Designing a minibinder against a PIN domain-containing protein

A glutamine at the end of a helix is the most distinctive residue of this site on the target, a PIN domain-containing protein. In the starting complex it hydrogen-bonded with the opening residues of a 71-residue helical minibinder. The binder's third helix lay across the neighbouring surface, and its fourth reached a histidine and a phenylalanine. All structures and outcomes here came from a prediction model, not from measurement, and real binding may differ.

Target sequence: MILHHLVLDAPTLVALSGNRQVSALIHRANFETETRLWVPALSVLEAERELLGITEHVGQLDVMHTVDLDYPAVLAVAQLSRDGVPPGIGAAIHAARHLPEWGADALIATVAPKAYEERGLPVLDLNR

Starting binder sequence: RLMYEIFLDVLARFLRRGDTDLERIRAAAIREVERKVPEDPEEIERVVRLFVGQNAFLLEDPEFVEEIKRR

Here is the predicted structure of the unmutated complex.
């Protein structure tokens, strides 16, 4: 069985409630064991700052697999932040490149695909 | 995880009756979660509203509806 590894960023977590494509993705992950959703802890916190209740919402969904904020992630996010990349997006970039369980082949599933232009990362654009 | 499971059970009962009124579903889900979960009522209401928003578009999908009704 092949697993598709999708990393959700902060803008996409804000869109969990009220976006058709994000809703469909969550539903598909609940049914299809071939899809795994990853949520970086820092992306969850940044989403909570924008929409109160996101931490409780995400915590109620078994399909969501949290990526802890370790020190290498802190360093990567800090460097990206100096270049103007918000932490909730920078955490997704780092997670997509460095999660050990599935190698380097993750997709960033996002409602904000422009944030990843010219970074050489595979992106699933949830606006389509 | 307990709150979302309760929400889905309430949603299943409404869908079996053919009732997709989001306001009625939300109100019923809030009551049921409040009865079963020792959590702040404001927090329960907030998260149940997010559960409704997460699933609202899926009520148009017959496969989703049938899957939920089987709970």
């Amino acid at each position: 069985m092949i697993l598709h590894h999708l990393v959700l960023d902060a803008p996409t977590l804000v869109a969990l409630s009220g976006n058709r494509q994000v809703s469909a993705l969550i539903h598909r992950a609940n049914f299809e064991t071939e899809t795994r959703l990853w949520v970086p802890a820092l992306s969850v916190l940044e989403a909570e700052r924008e929409l109160l209740g996101i931490t409780e919402h995400v915590g109620q969904l078994d399909v969501m697999h949290t990526v802890d904020l370790d020190y290498p992630a802190v360093l990567a996010v800090a460097q990206l932040s100096r270049d103007g990349v918000p932490p909730g997006i920078g955490a997704a970039i780092h997670a997509a490149r460095h999660l050990p369980e599935w190698g380097a082949d993750a997709l960033i599933a996002t409602v904000a695909p422009k944030a990843y232009e010219e970074r050489g990362l595979p992106v699933l654009d949830l606006n389509r | 995880r307990l709150m979302y499971e309760i929400f889905l059970d309430v949603l299943a009962r409404f869908l079996r009756r053919g009732d997709t009124d989001l306001e009625r579903i939300r109100a019923a889900a809030i009551r049921e979660v409040e009865r079963k979960v020792p959590e702040d009522p404001e927090e329960i209401e907030r998260v149940v509203r997010l559960f409704v928003g997460q699933n609202a578009f899926l009520l148009e999908d017959p496969e989703f509806v049938e899957e939920i009704k089987r709970r």

Each mutant was made from the running best, initially the starting binder, and compared with it. Substitutions always refer to the binder.

1. F57W/E67V changed F57, in the third helix, which lay against the target's G18, N19 and R20, and E67, in the fourth, which touched target F31. Predicted affinity decreased sharply. The model could not place the mutant reliably. Tryptophan may have been too large for that stretch of target, though the valine could also have been responsible.

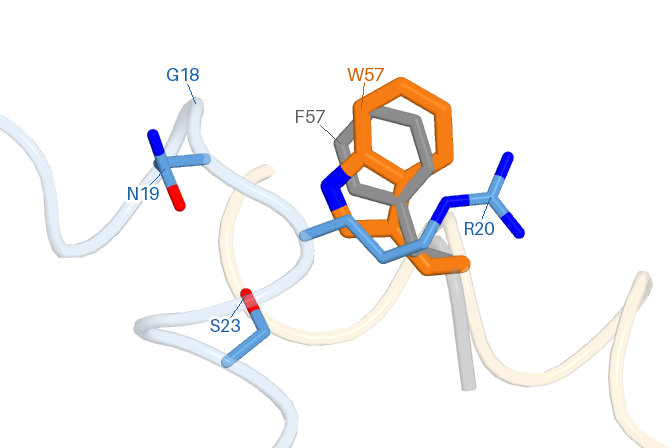
F57W beside target G18, N19, R20 and S23, with the old side chain gray, the new one orange and target residues blue. Each close-up shows one of several predicted models, with close polar atoms joined by dashes; the discussion ignores those that don't recur across predictions.

2. Y4W/E60N replaced a first-helix tyrosine that contacted target Q60 and L61, and a loop glutamate that formed a salt bridge with target R20. By the model, this mutant was far less likely to bind. No dependable complex emerged. Asparagine has no charge to pair with arginine, and the larger ring may have crowded the target's glutamine.

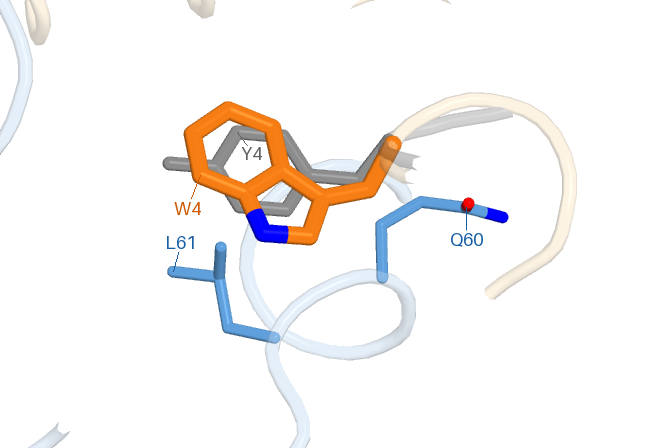
Y4W beside target Q60 and L61.

3. Q54T/L58M altered the third helix, where Q54 hydrogen-bonded with target S23 and H57, and L58 rested on target S23 and H27. The result was a large decrease in predicted affinity. The binder's position became uncertain. Threonine is probably too short to span the glutamine's partners, although methionine's share was not separated out.

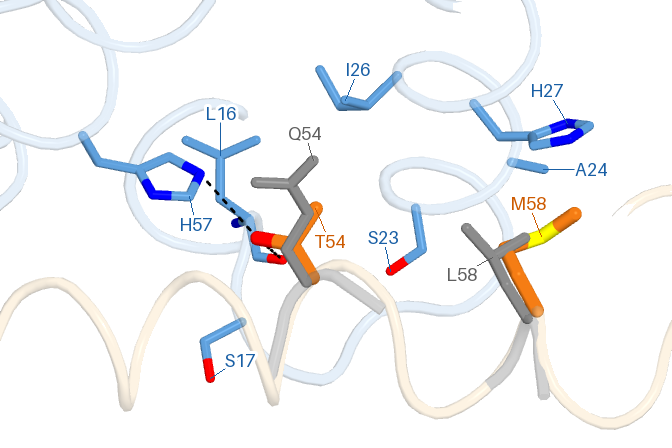
Q54T and L58M among target L16, S17, S23, A24, I26, H27 and H57.

4. R1N/R46Y exchanged two arginines: R1, which hydrogen-bonded with target Q60 and formed a salt bridge with D62, and R46, which lay over target L52 and G53 from the third helix. Binding became much less likely in the model. With no trustworthy structure, the cause was unclear, though a rigid ring may fit poorly where a flexible chain had been.

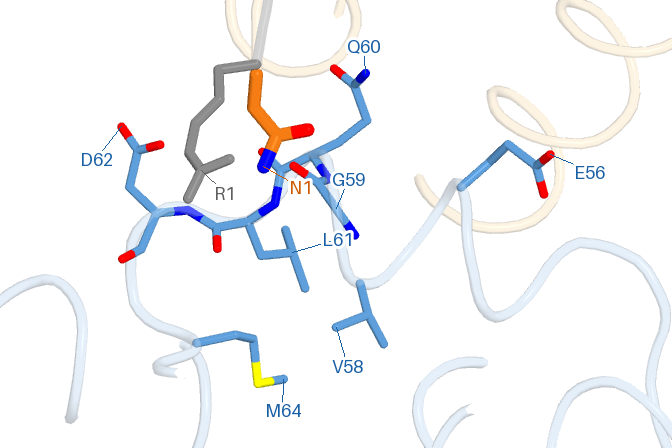
R1N near target E56, Q60, L61 and D62.

5. R1H/R46V revisited the same arginines, the first beside target Q60 and D62, the second on target L52 and G53. Predicted affinity was essentially unchanged, and the running best stayed. H1 kept the bond to Q60 and hydrogen-bonded with D62 in place of the salt bridge, while V46 touched only L52. Neither arginine therefore seemed indispensable.

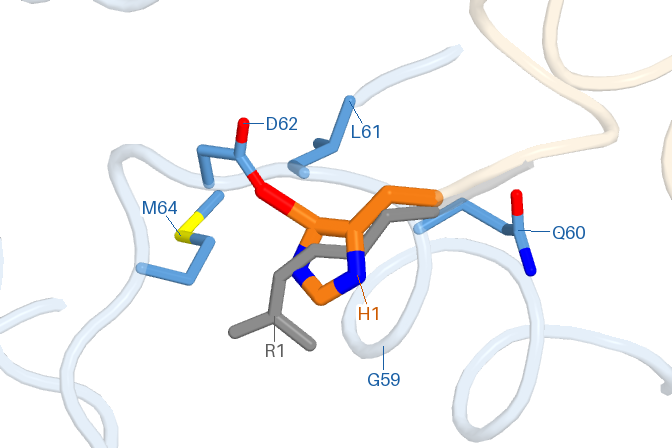
R1H near target G59, Q60, L61 and D62.

6. R46E/L58A reversed the charge over target L52 and G53 and shortened the leucine on target S23 and H27. The model judged this mutant far less likely to bind, and gave it no reliable placement. Alanine would surrender most of the leucine's nonpolar surface, and glutamate might be repelled by the target's nearby E56.

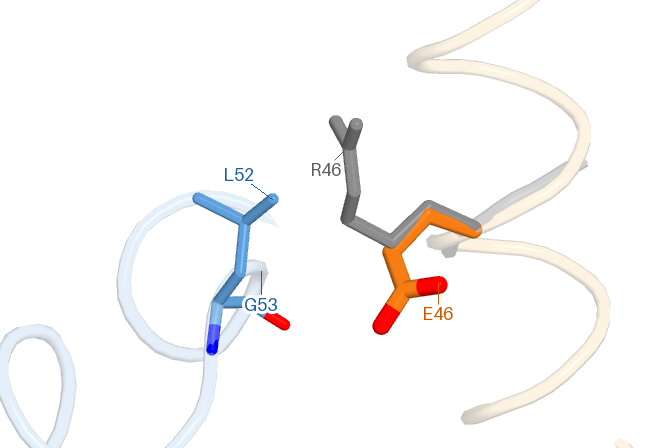
R46E beside target L52 and G53.

7. R46L/F51N changed the arginine on target L52 and G53 along with a third-helix phenylalanine that covered target H57 and Q60. Predicted affinity fell steeply. The model found no convincing arrangement. Since position 46 had already accepted a nonpolar valine, trading the aromatic ring for a small amide was the likelier cause.

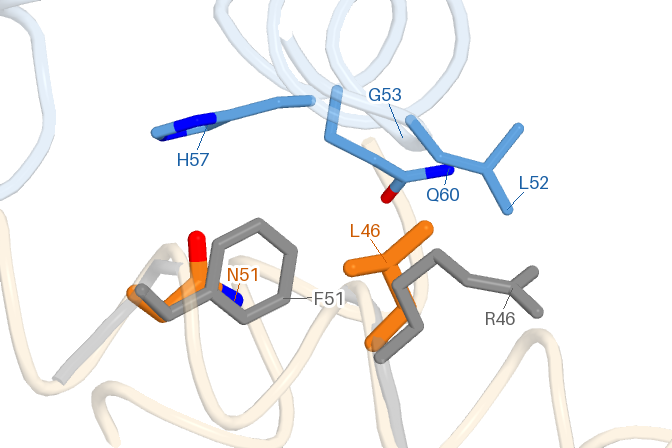
R46L and F51N beside target L52, G53, H57 and Q60.

8. L50Y/F64T enlarged a third-helix leucine nestled among target S17, G53 and H57, and removed a fourth-helix ring that touched target H27. This mutant was much less likely to bind, by the model. Its placement was uncertain. Tyrosine may not fit so close to the target's backbone, and threonine would cover less of H27.

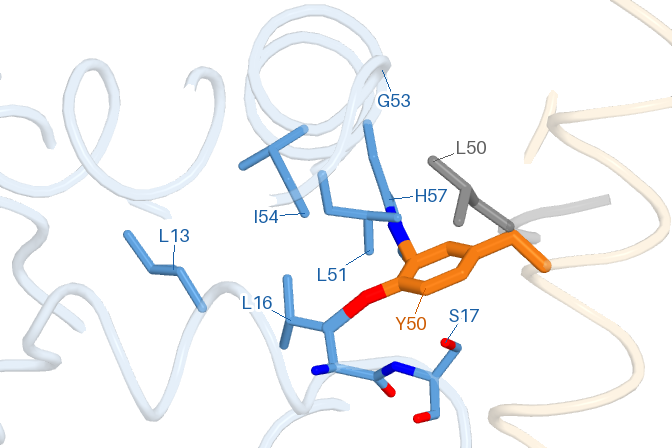
L50Y among target L16, S17, G53, I54 and H57.

9. E60D/E67H shortened the acid paired with target R20 and replaced the glutamate on target F31. Predicted affinity increased, and the mutant became the running best. D60 kept the salt bridge, and H67 touched both H27 and F31. Elsewhere, binder F57 gained a backbone hydrogen bond with R20, and L58 reached target A24. Broader coverage of the target's rings may have helped, but neither substitution was tested alone.

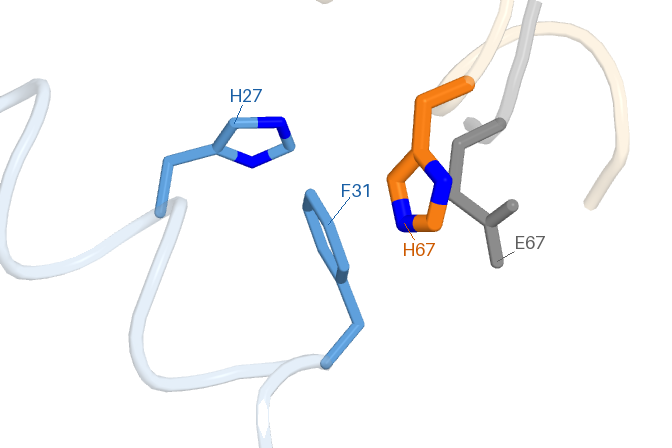
E67H beside target H27 and F31.

10. F51M/F57K removed the phenylalanine over target H57 and Q60 and the one along target G18 to R20. Modelled affinity dropped greatly. No credible complex was produced. Lysine would bring positive charge next to R20, and methionine lacks a flat face to lay against the target's histidine.

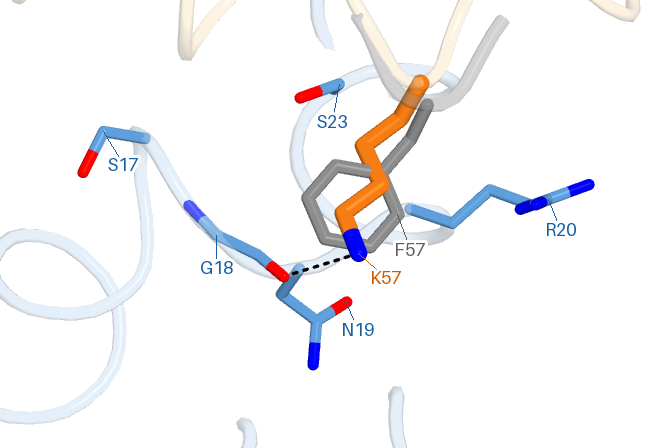
F57K beside target S17, G18, N19, R20 and S23.

11. D60N/F64W neutralised the partner of target R20 and enlarged the ring on target H27. The model made binding far less likely and could not settle on a position. Both mutants with asparagine at binder position 60 had now fared badly, suggesting that the charge mattered, though each carried a new tryptophan too.

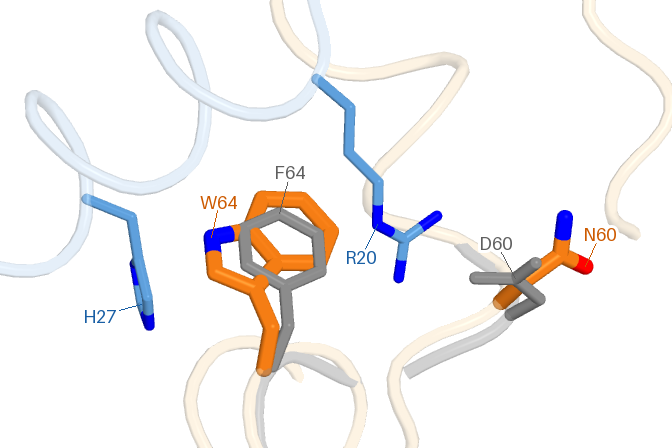
F64W and D60N beside target R20 and H27.

12. R1G/F57L deleted the side chain that paired with target D62 and trimmed the one along target G18 to R20. Binding became more likely by the model, making this the running best. G1 formed a backbone-to-backbone hydrogen bond with target Q60 and also bonded with D62. L57 kept the phenylalanine's contacts, while binder L58 lost touch with target H27. Backbone bonding apparently sufficed at the terminus, and position 57 needed no ring, but the gain could not be assigned to either.

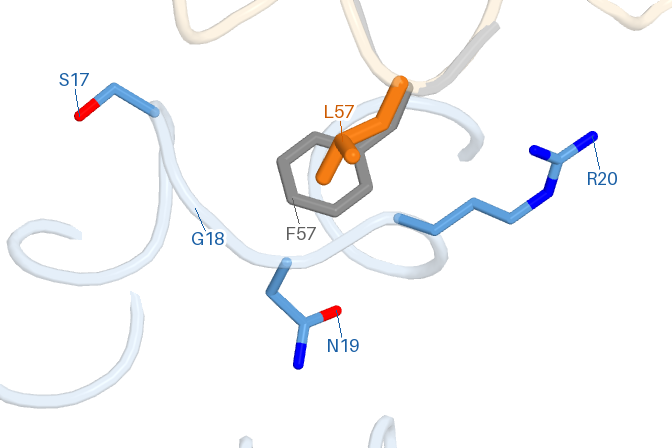
F57L beside target S17, G18, N19 and R20.

13. R46K/L58F changed the arginine on target L52 and G53 and the leucine now lying on target R20, S23 and A24. Predicted affinity decreased greatly. K46 kept the arginine's contacts and F58 added target H27, yet binder L57 lost target G18 and N19, and L2 lost a hydrogen bond with target Q60. The bulkier ring may have shifted the binder, so that contacts gained in one place were paid for in others.

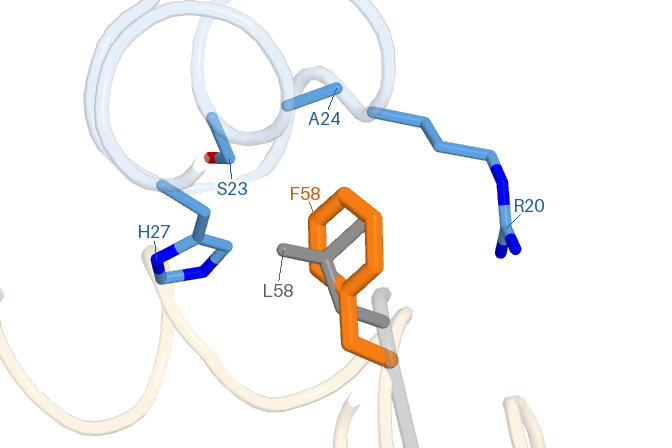
L58F beside target R20, S23, A24 and H27.

14. L57Q/H67T put an amide in place of the leucine along target G18 to R20, and a smaller residue in place of the histidine on target H27 and F31. An increase in predicted affinity made this the running best. Q57 kept the earlier contacts and added target S23, T67 still touched both rings, and binder L58 regained H27. A neutral, polar side chain plausibly suited the polar surface around N19 and S23, although threonine may have contributed.

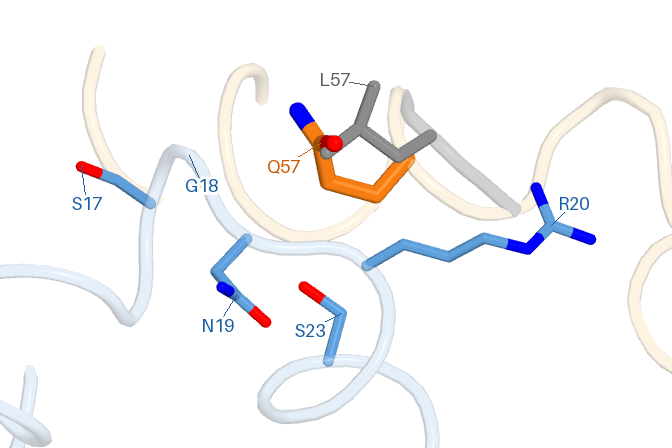
L57Q beside target S17, G18, N19, R20 and S23.

15. E5D/F64I shortened a first-helix glutamate that sat near the like-charged target D62, and replaced the ring on target H27. By the model, the mutant was less likely to bind. D5 made no lasting contact and I64 still touched H27, but binder Q57 lost target N19 and L58 lost R20. Any relief of repulsion was apparently outweighed, perhaps because isoleucine supported that end of the interface less well.

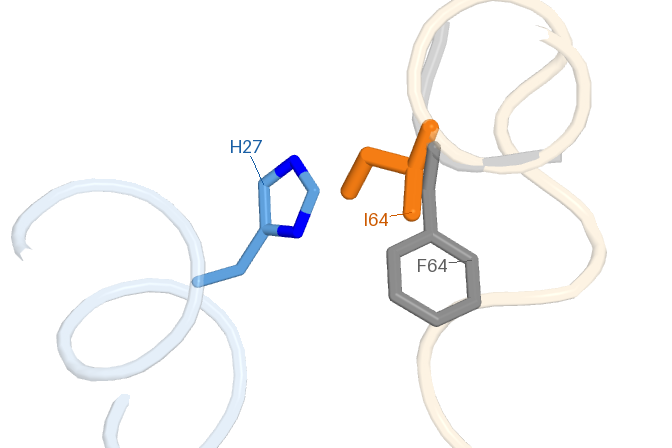
F64I beside target H27.

16. L2S/Q54S changed a first-helix leucine that only grazed target Q60, and the glutamine that touched target L16 and bonded with S23 and H57. A large fall in predicted affinity followed, with no dependable structure. As with threonine earlier, a short hydroxyl side chain at position 54 probably could not bridge the target's serine and histidine.

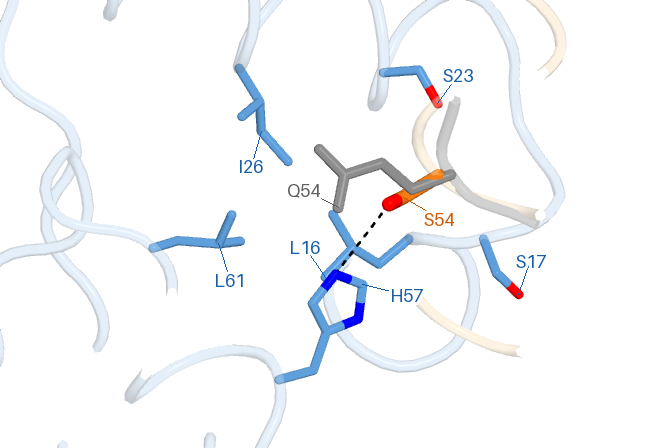
Q54S among target L16, S17, S23, I26, H57 and L61.

17. M3H/Q57Y replaced a first-helix methionine that lay against target Q60 and hydrogen-bonded with it, and the glutamine along target G18 to S23. The mutant was far less likely to bind, according to the model, which could not position it firmly. Tyrosine, like tryptophan, may exceed the room that phenylalanine had found, but losing methionine could equally have mattered.

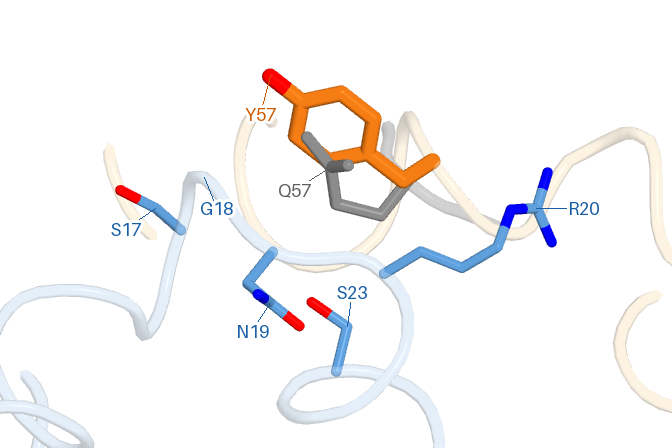
Q57Y beside target S17, G18, N19, R20 and S23.

18. F51W/L58I enlarged the ring on target H57 and Q60 and moved the branch point of the leucine on target R20, S23, A24 and H27. Predicted affinity decreased by a wide margin. The complex was poorly defined. Both substitutions preserved nonpolar character, so shape was the likely problem at one or both positions.

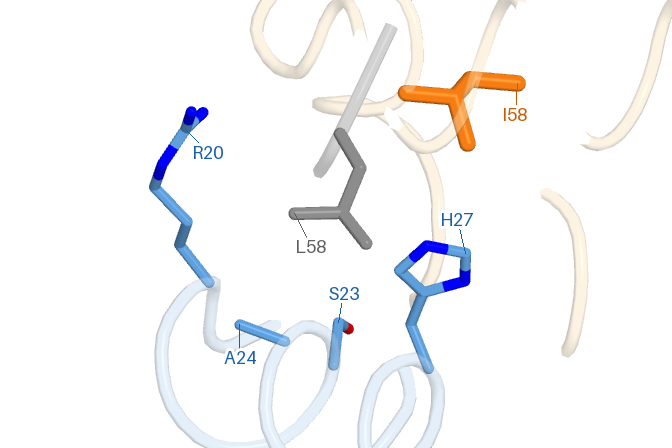
L58I beside target R20, S23, A24 and H27.

19. Q57D/T67R introduced charges at the glutamine along target G18 to S23 and the threonine on target H27 and F31. The model rated binding much less likely and offered no reliable arrangement. Although R20 was close, aspartate is short and a poor helix former, and arginine may have been too long beside the target's rings.

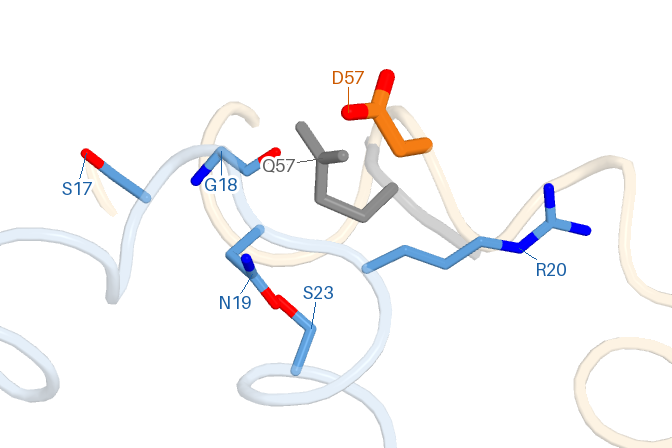
Q57D beside target S17, G18, N19, R20 and S23.

The best design overall was mutant 14, which carried R1G/F57Q/E60D/E67T relative to the start. Its predicted affinity was far higher, and the model was confident of its interface.

Final binder sequence: GLMYEIFLDVLARFLRRGDTDLERIRAAAIREVERKVPEDPEEIERVVRLFVGQNAQLLDDPEFVETIKRR

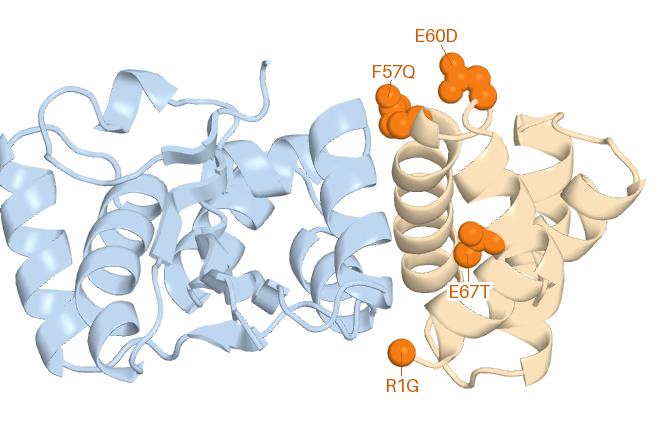
The final complex, with the target pale blue, the binder pale orange and side chains that differ from the start as orange spheres.

The predictions favored a binder whose third helix carried the interface: leucine at 50 against target S17, G53 and H57, phenylalanine at 51 over H57 and Q60, glutamine at 54 bridging S23 and H57, and leucine at 58 between R20 and H27. Every mutant that altered one of these fared much worse, though always with a second substitution present. Target Q60 was met by backbone hydrogen bonds at the binder's N-terminus, where glycine sufficed ahead of M3 and Y4.

Toward the other end, the model preferred a neutral side chain of moderate size at binder position 57, with glutamine in the best design, and an acid at 60 to pair with target R20. Phenylalanine at 64 and threonine or histidine at 67 suited target H27 and F31. The predictions argued against shortening Q54, reshaping F51 or L58, neutralising position 60, and placing a charge or a ring larger than phenylalanine's at 57.